Nanobody mutations against a bacterial histidine kinase

Target, a bacterial histidine kinase (possibly a single domain of it): MSELRELARGIHPAILTEEGLGAAVESAAGRSAVPVQVHIDLNGRMPEPVEATAYFVVTESLANVAKYAHASSVRVEVARRDGTLHVEVSDDGQGGADIGRGSGLRGLEDRVAAVGGRLRIESPMGNGTRVVAEIPSDA

Starting nanobody, numbered sequentially along the chain: QVQLQESGGGLVQAGGSLRLSCAVSGIIFDDYMFYWYRQAPGKQRELVAIILRSGSKRYADSAKGRFTISRDNTKNTVYLQMDNLKPEDTAVYYCNAGTMTSDYWGQGTQVTVSS

Every structure here, and every gain, loss or tie, was estimated by computation rather than measured.

Round 1. R53W replaced a CDR2 arginine of the binder that formed salt bridges with target E109 and D110 and lay against target R106 despite their like charges. The predicted effect on binding was strongly unfavorable. The variant could not be placed reliably on the target, so its contacts were unknown. Losing the salt bridges while adding a bulky ring was a plausible cause. The starting design remained the template.

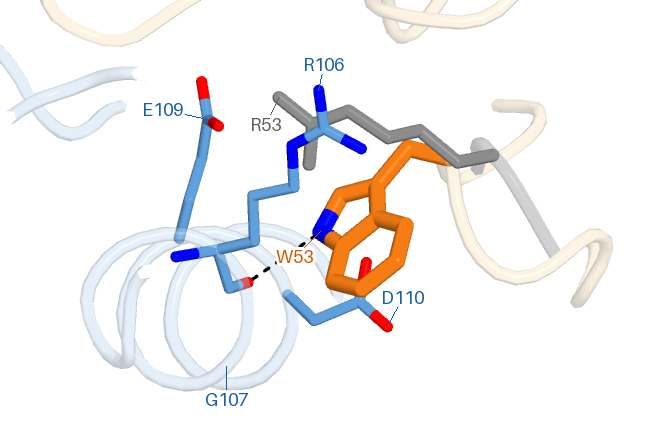
R53W beside target R106, G107, E109 and D110, with the old side chain in gray, the new one in orange and target residues in blue. Dashes in these pictures mark polar contacts in a single prediction; the discussion ignores those that don't recur across predictions.

Round 2. M100V altered a CDR3 methionine that nestled among target I99, L105, R106, E109, L119 and I121, with backbone hydrogen bonds to E109 and I121. Per the model, the mutation probably impaired recognition of the target, and it was dropped. No dependable bound structure emerged. Valine, short and branched close to the backbone, may have been unable to reach into this largely hydrophobic pocket.

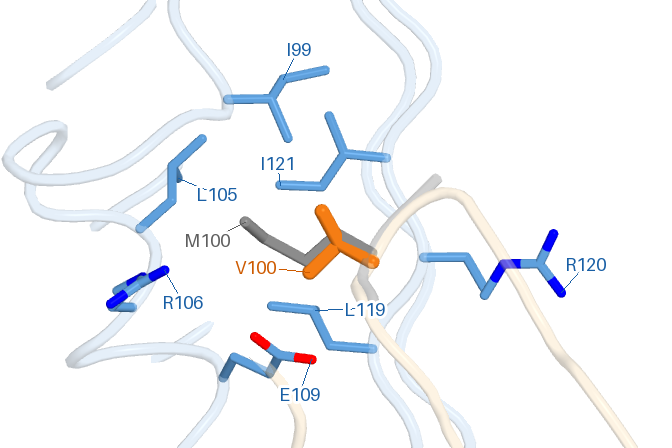
M100V among target I99, L105, R106, E109, L119, R120 and I121.

Round 3. Y35G removed a CDR1 ring that rested on target R118. Following this mutation, the complex was predicted to be far less stable, and Y35 stayed. The binding geometry was uncertain, but glycine presumably left the arginine without a surface to lie against and may also have loosened the binder's backbone.

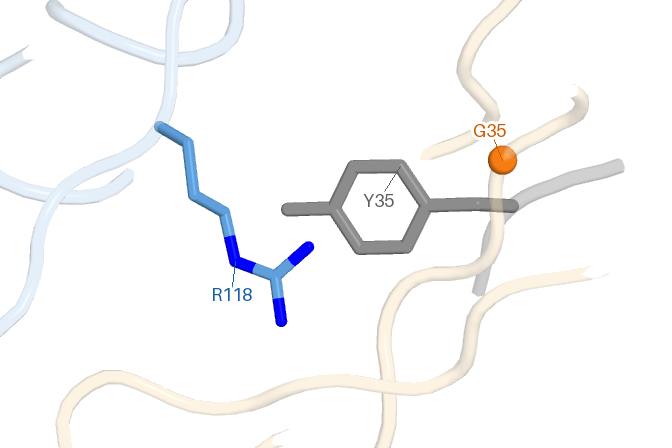
Y35G next to target R118.

Round 4. M33L and M100L were made together. In CDR1, M33 touched target E109, D110 and A113, while M100 occupied the pocket around target L105 and I121. The paired change left the binder's computed affinity about the same, and the template was kept. L33 touched only E109. L100 lost contact with R106 and the hydrogen bond to E109, but retained the rest of the pocket and the backbone pairing with I121. Leucine seemed to have the reach that valine lacked.

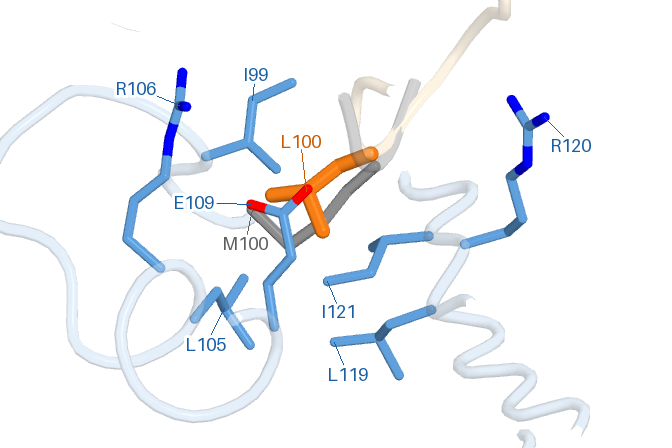
M100L among target I99, L105, R106, E109, L119, R120 and I121.

Round 5. M33L was combined with I50N. M33 lay against target E109, D110 and A113, and I50, in CDR2, against target G116. After these mutations, the binder showed a large predicted gain in affinity, and both entered the template. L33 touched E109 and A113, and N50 hydrogen-bonded to the backbone of A113. Binder Y35 also gained a hydrogen bond to the backbone of target G117, and binder L52 reached target A114. Satisfying exposed backbone at the end of the target helix probably helped. Round 4 hinted that I50N mattered more, but it was not tested alone.

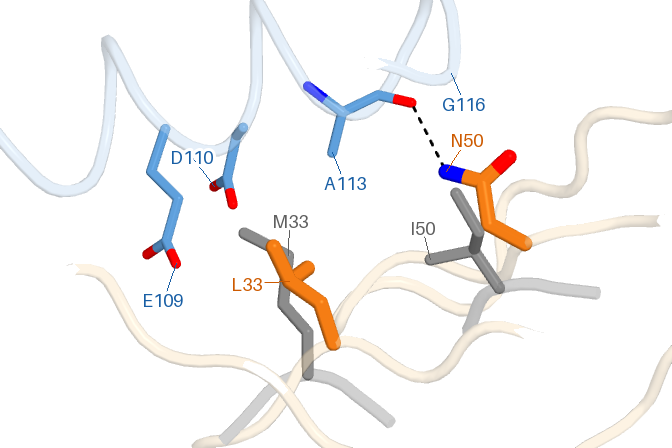
M33L and I50N with target E109, D110, A113 and G116.

Round 6. N96D and T99P both changed CDR3, where N96 hydrogen-bonded to target R118 and T99 only grazed target E109, L119 and R120. The variant was modelled as a far worse binder than the template and was set aside. With no trustworthy placement, contacts could not explain the result. Proline may have distorted the loop just before binder M100, or aspartate may have fitted poorly despite the nearby arginine; the effects could not be separated.

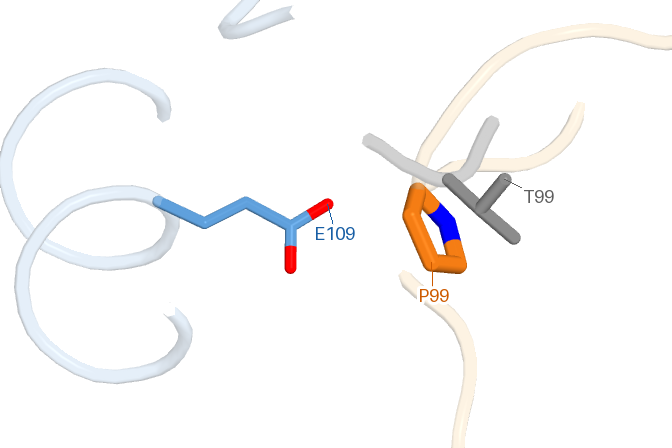
T99P near target E109, with the variant overlaid on the earlier design's pose.

Round 7. G98F put an aromatic ring on a CDR3 glycine that scarcely reached target E109 and R118. The computed effect on binding was strongly favorable, and F98 joined the template. The ring lay across target R118, L119 and R120. Binder Y35 also settled against target G117, while binder D31 lost its salt bridge to target R106. Phenylalanine probably filled vacant space over the target strand, where long arginine side chains offer a good surface for a flat ring.

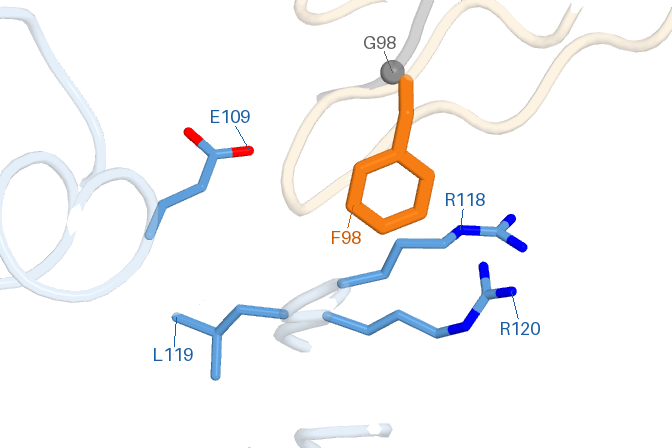
G98F with target E109, R118, L119 and R120.

Round 8. R53Y and F98I replaced the arginine paired with target E109 and D110 and the ring covering target R118 to R120. Per the model, the pair probably impaired recognition severely, and neither was kept. Y53 touched R106, E109 and D110, with hydrogen bonds replacing the salt bridges, while I98 reached only R118. Binder L33 lost contact with target A113, Y35 with target R118, and R58 lost a hydrogen bond to the backbone of target V115. Lost charge pairing and reduced coverage of the strand could both have contributed.

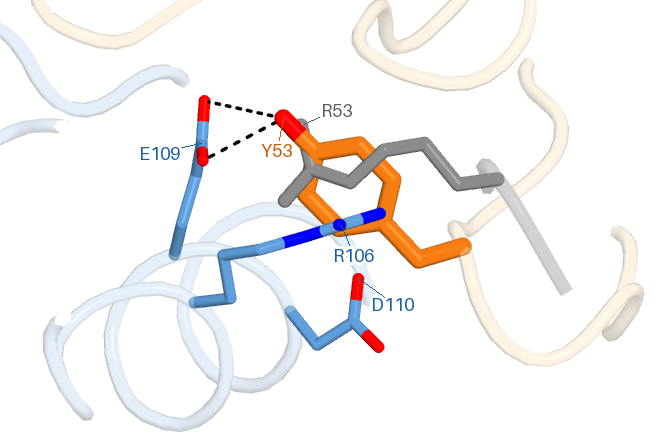
R53Y beside target R106, E109 and D110.

Round 9. R58H changed a CDR2 arginine that, in this template, hydrogen-bonded to the backbone of target V115 and leaned on V115 and G116. Following the mutation, the modelled complex was more stable, and H58 was carried forward. Histidine gave up the hydrogen bond but touched target A114 as well as V115 and G116, and binder L52 gained contact with target D110. A compact ring may have suited these small residues better than a long, flexible, charged chain.

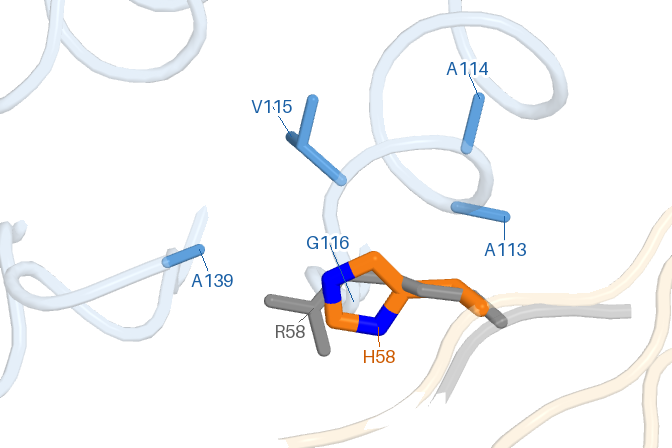
R58H with target A113, A114, V115, G116 and A139.

Round 10. L33I moved the branch point of the CDR1 side chain touching target E109 and A113. The change did not appreciably alter the binder's predicted affinity, so L33 stayed. I33 kept the same partners. Binder H58 gained a hydrogen bond to the backbone of target A114, and binder D31 lost its salt bridge to target R101. The site appeared to accept either aliphatic shape.

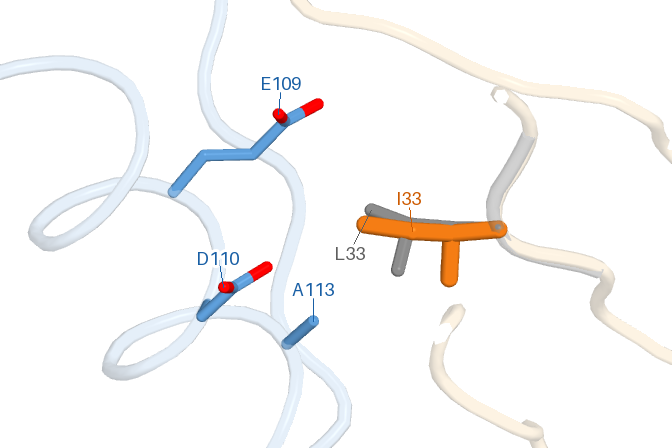
L33I beside target E109, D110 and A113.

Round 11. R53Y was made alone, replacing the arginine that lay against target R106 and paired with E109 and D110. Afterwards, the binder showed a loss in computed affinity relative to the template, and R53 was retained. Y53 touched and hydrogen-bonded to R106 and E109, while binder L52 lost contact with D110. Neutral hydrogen bonds apparently could not replace the salt bridges, even with the repulsion from R106 removed. The steeper fall in round 8 suggested an added cost from F98I, although the templates differed.

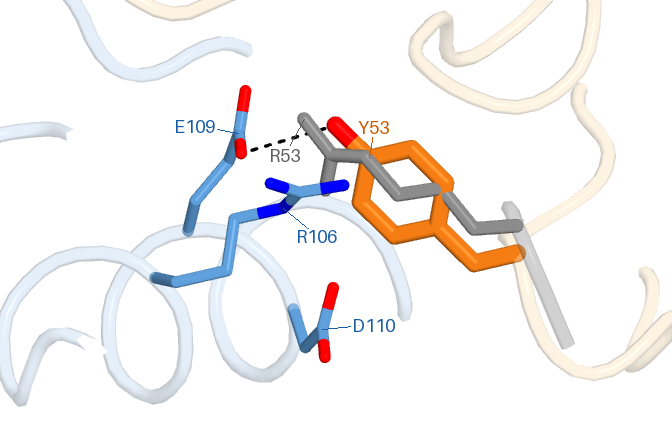
R53Y with target R106, E109 and D110.

Round 12. N50Q lengthened the CDR2 amide that hydrogen-bonded to the backbone of target A113. The variant was predicted to be a far worse binder than the template and was discarded. Q50 lost that bond and merely brushed target A113, G116 and G117. Binder Y35 lost both its hydrogen bond and its packing with G117, and framework L47 came away from G116. New contacts from binder D31 to target R106 and from M100 to target R120 did not compensate. The extra methylene probably misplaced the amide and disturbed its neighbors.

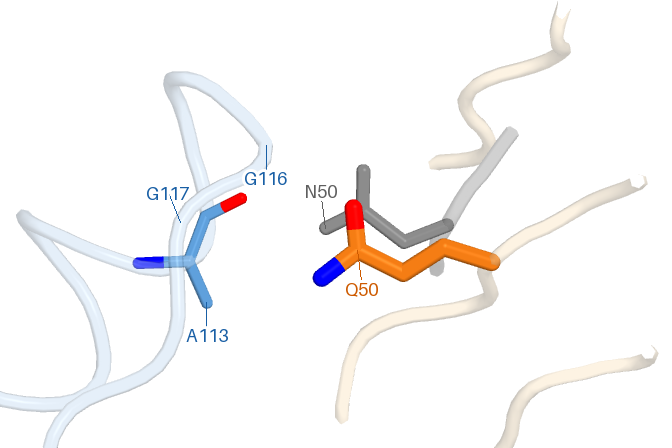
N50Q beside target A113, G116 and G117.

Round 13. M100L was made alone, at the methionine now touching target I99, L105, E109, L119 and I121. There was essentially no predicted effect on binding, and M100 remained. L100 kept the backbone hydrogen bonds and traded contact with L105 for R106. Binder T99 gained a hydrogen bond to target E109, while framework Y37 lost its bond to target R118. Leucine seemed to fill the pocket about as well as methionine.

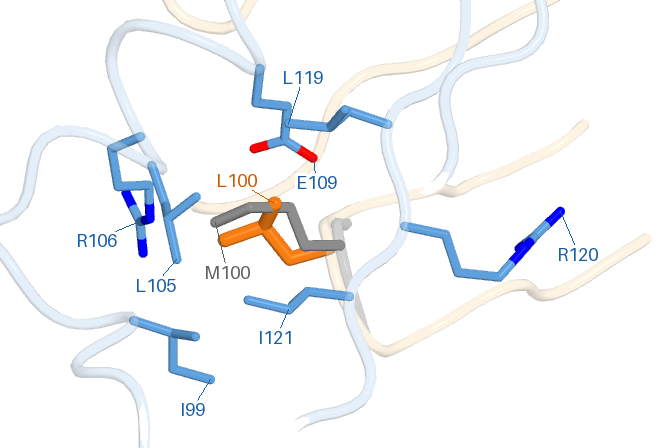
M100L with target I99, L105, R106, E109, L119, R120 and I121.

Round 14. T99S was paired with M100L. Binder T99 only skimmed target E109 and L119, and M100 sat in its usual pocket. Per the model, the pair probably left recognition of the target intact, and the template did not change. S99 hydrogen-bonded to target R106, and L100 kept all of methionine's contacts while adding R106. The added contacts brought no evident benefit, perhaps because a bond to a surface arginine must compete with water.

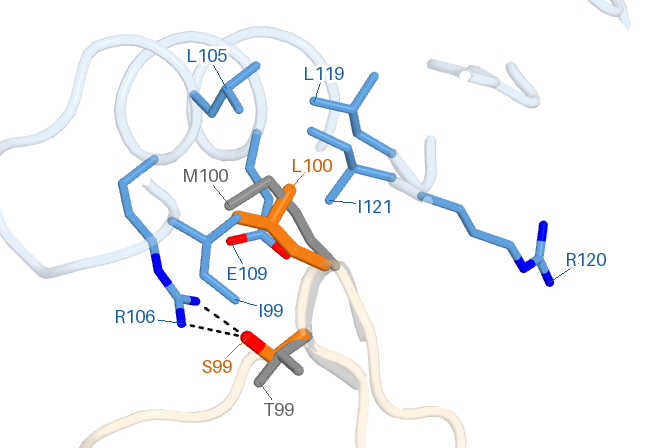
M100L and T99S among target I99, L105, R106, E109, L119, R120 and I121.

Round 15. Y35Q replaced the CDR1 tyrosine that hydrogen-bonded to the backbone of target G117 and rested on G117 and R118. Following the mutation, the computed complex was far less stable, and Y35 was kept. Q35 made only glancing contact with target G116, G117 and R118. Binder L33 lost contact with target A113, H58 with target A114, and Y37 lost its hydrogen bond to R118. Taken with round 3, this suggested that the ring's bulk and rigidity supported the surrounding interface in a way that a flexible polar chain could not.

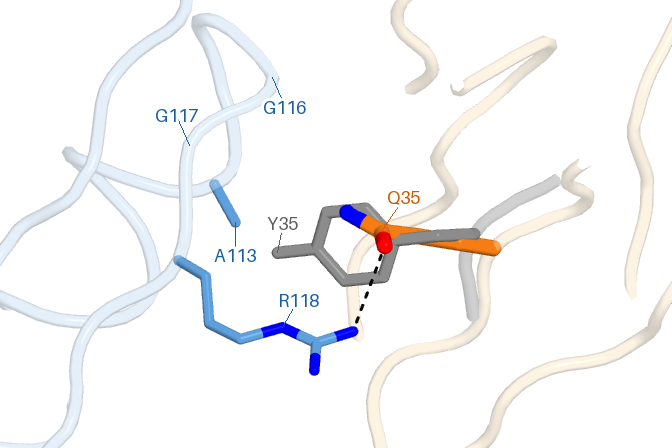
Y35Q with target A113, G116, G117 and R118.

The best design carried M33L, I50N, R58H and G98F, and was predicted to bind far better than the start, with a confidently modelled interface.

Final sequence: QVQLQESGGGLVQAGGSLRLSCAVSGIIFDDYLFYWYRQAPGKQRELVANILRSGSKHYADSAKGRFTISRDNTKNTVYLQMDNLKPEDTAVYYCNAFTMTSDYWGQGTQVTVSS

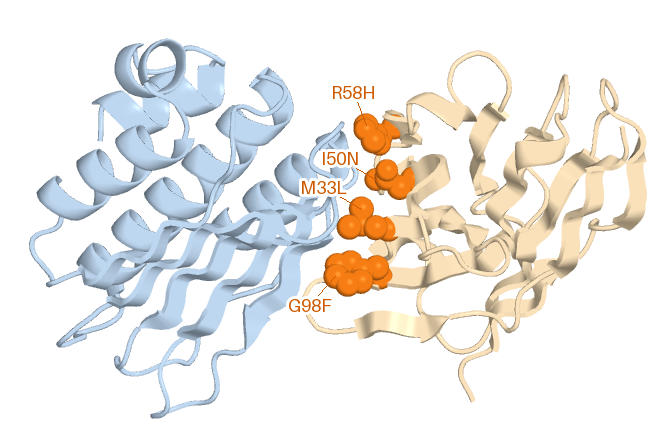
The whole final complex, with the target in pale blue, the binder in pale orange and side chains that differ from the start as orange spheres.

The predictions favored a binder that fitted closely around the end of the target helix and the turn after it, from A113 to G117. That meant asparagine at binder position 50 and tyrosine at 35, both hydrogen-bonding to target backbone, with a compact histidine at 58 and leucine or isoleucine at 33. Along the target strand from R118 to I121, they favored phenylalanine at binder position 98 and either methionine or leucine at 100, filling the pocket between strand and helix while pairing with the backbone of I121. Arginine at 53 was preferred opposite the target's acidic E109 and D110. Binder N96 and D103 supplied polar partners for the strand's arginines, though neither was tested alone.

The predictions argued against aromatic replacements at 53, removal of the ring at 35, a longer amide at 50 and a short branched residue at 100. N96D with T99P was also disfavored, as was F98I alongside R53Y. Extra hydrogen bonds did not by themselves raise predicted affinity; the gains appeared to come from side chains whose length and shape matched the target surface.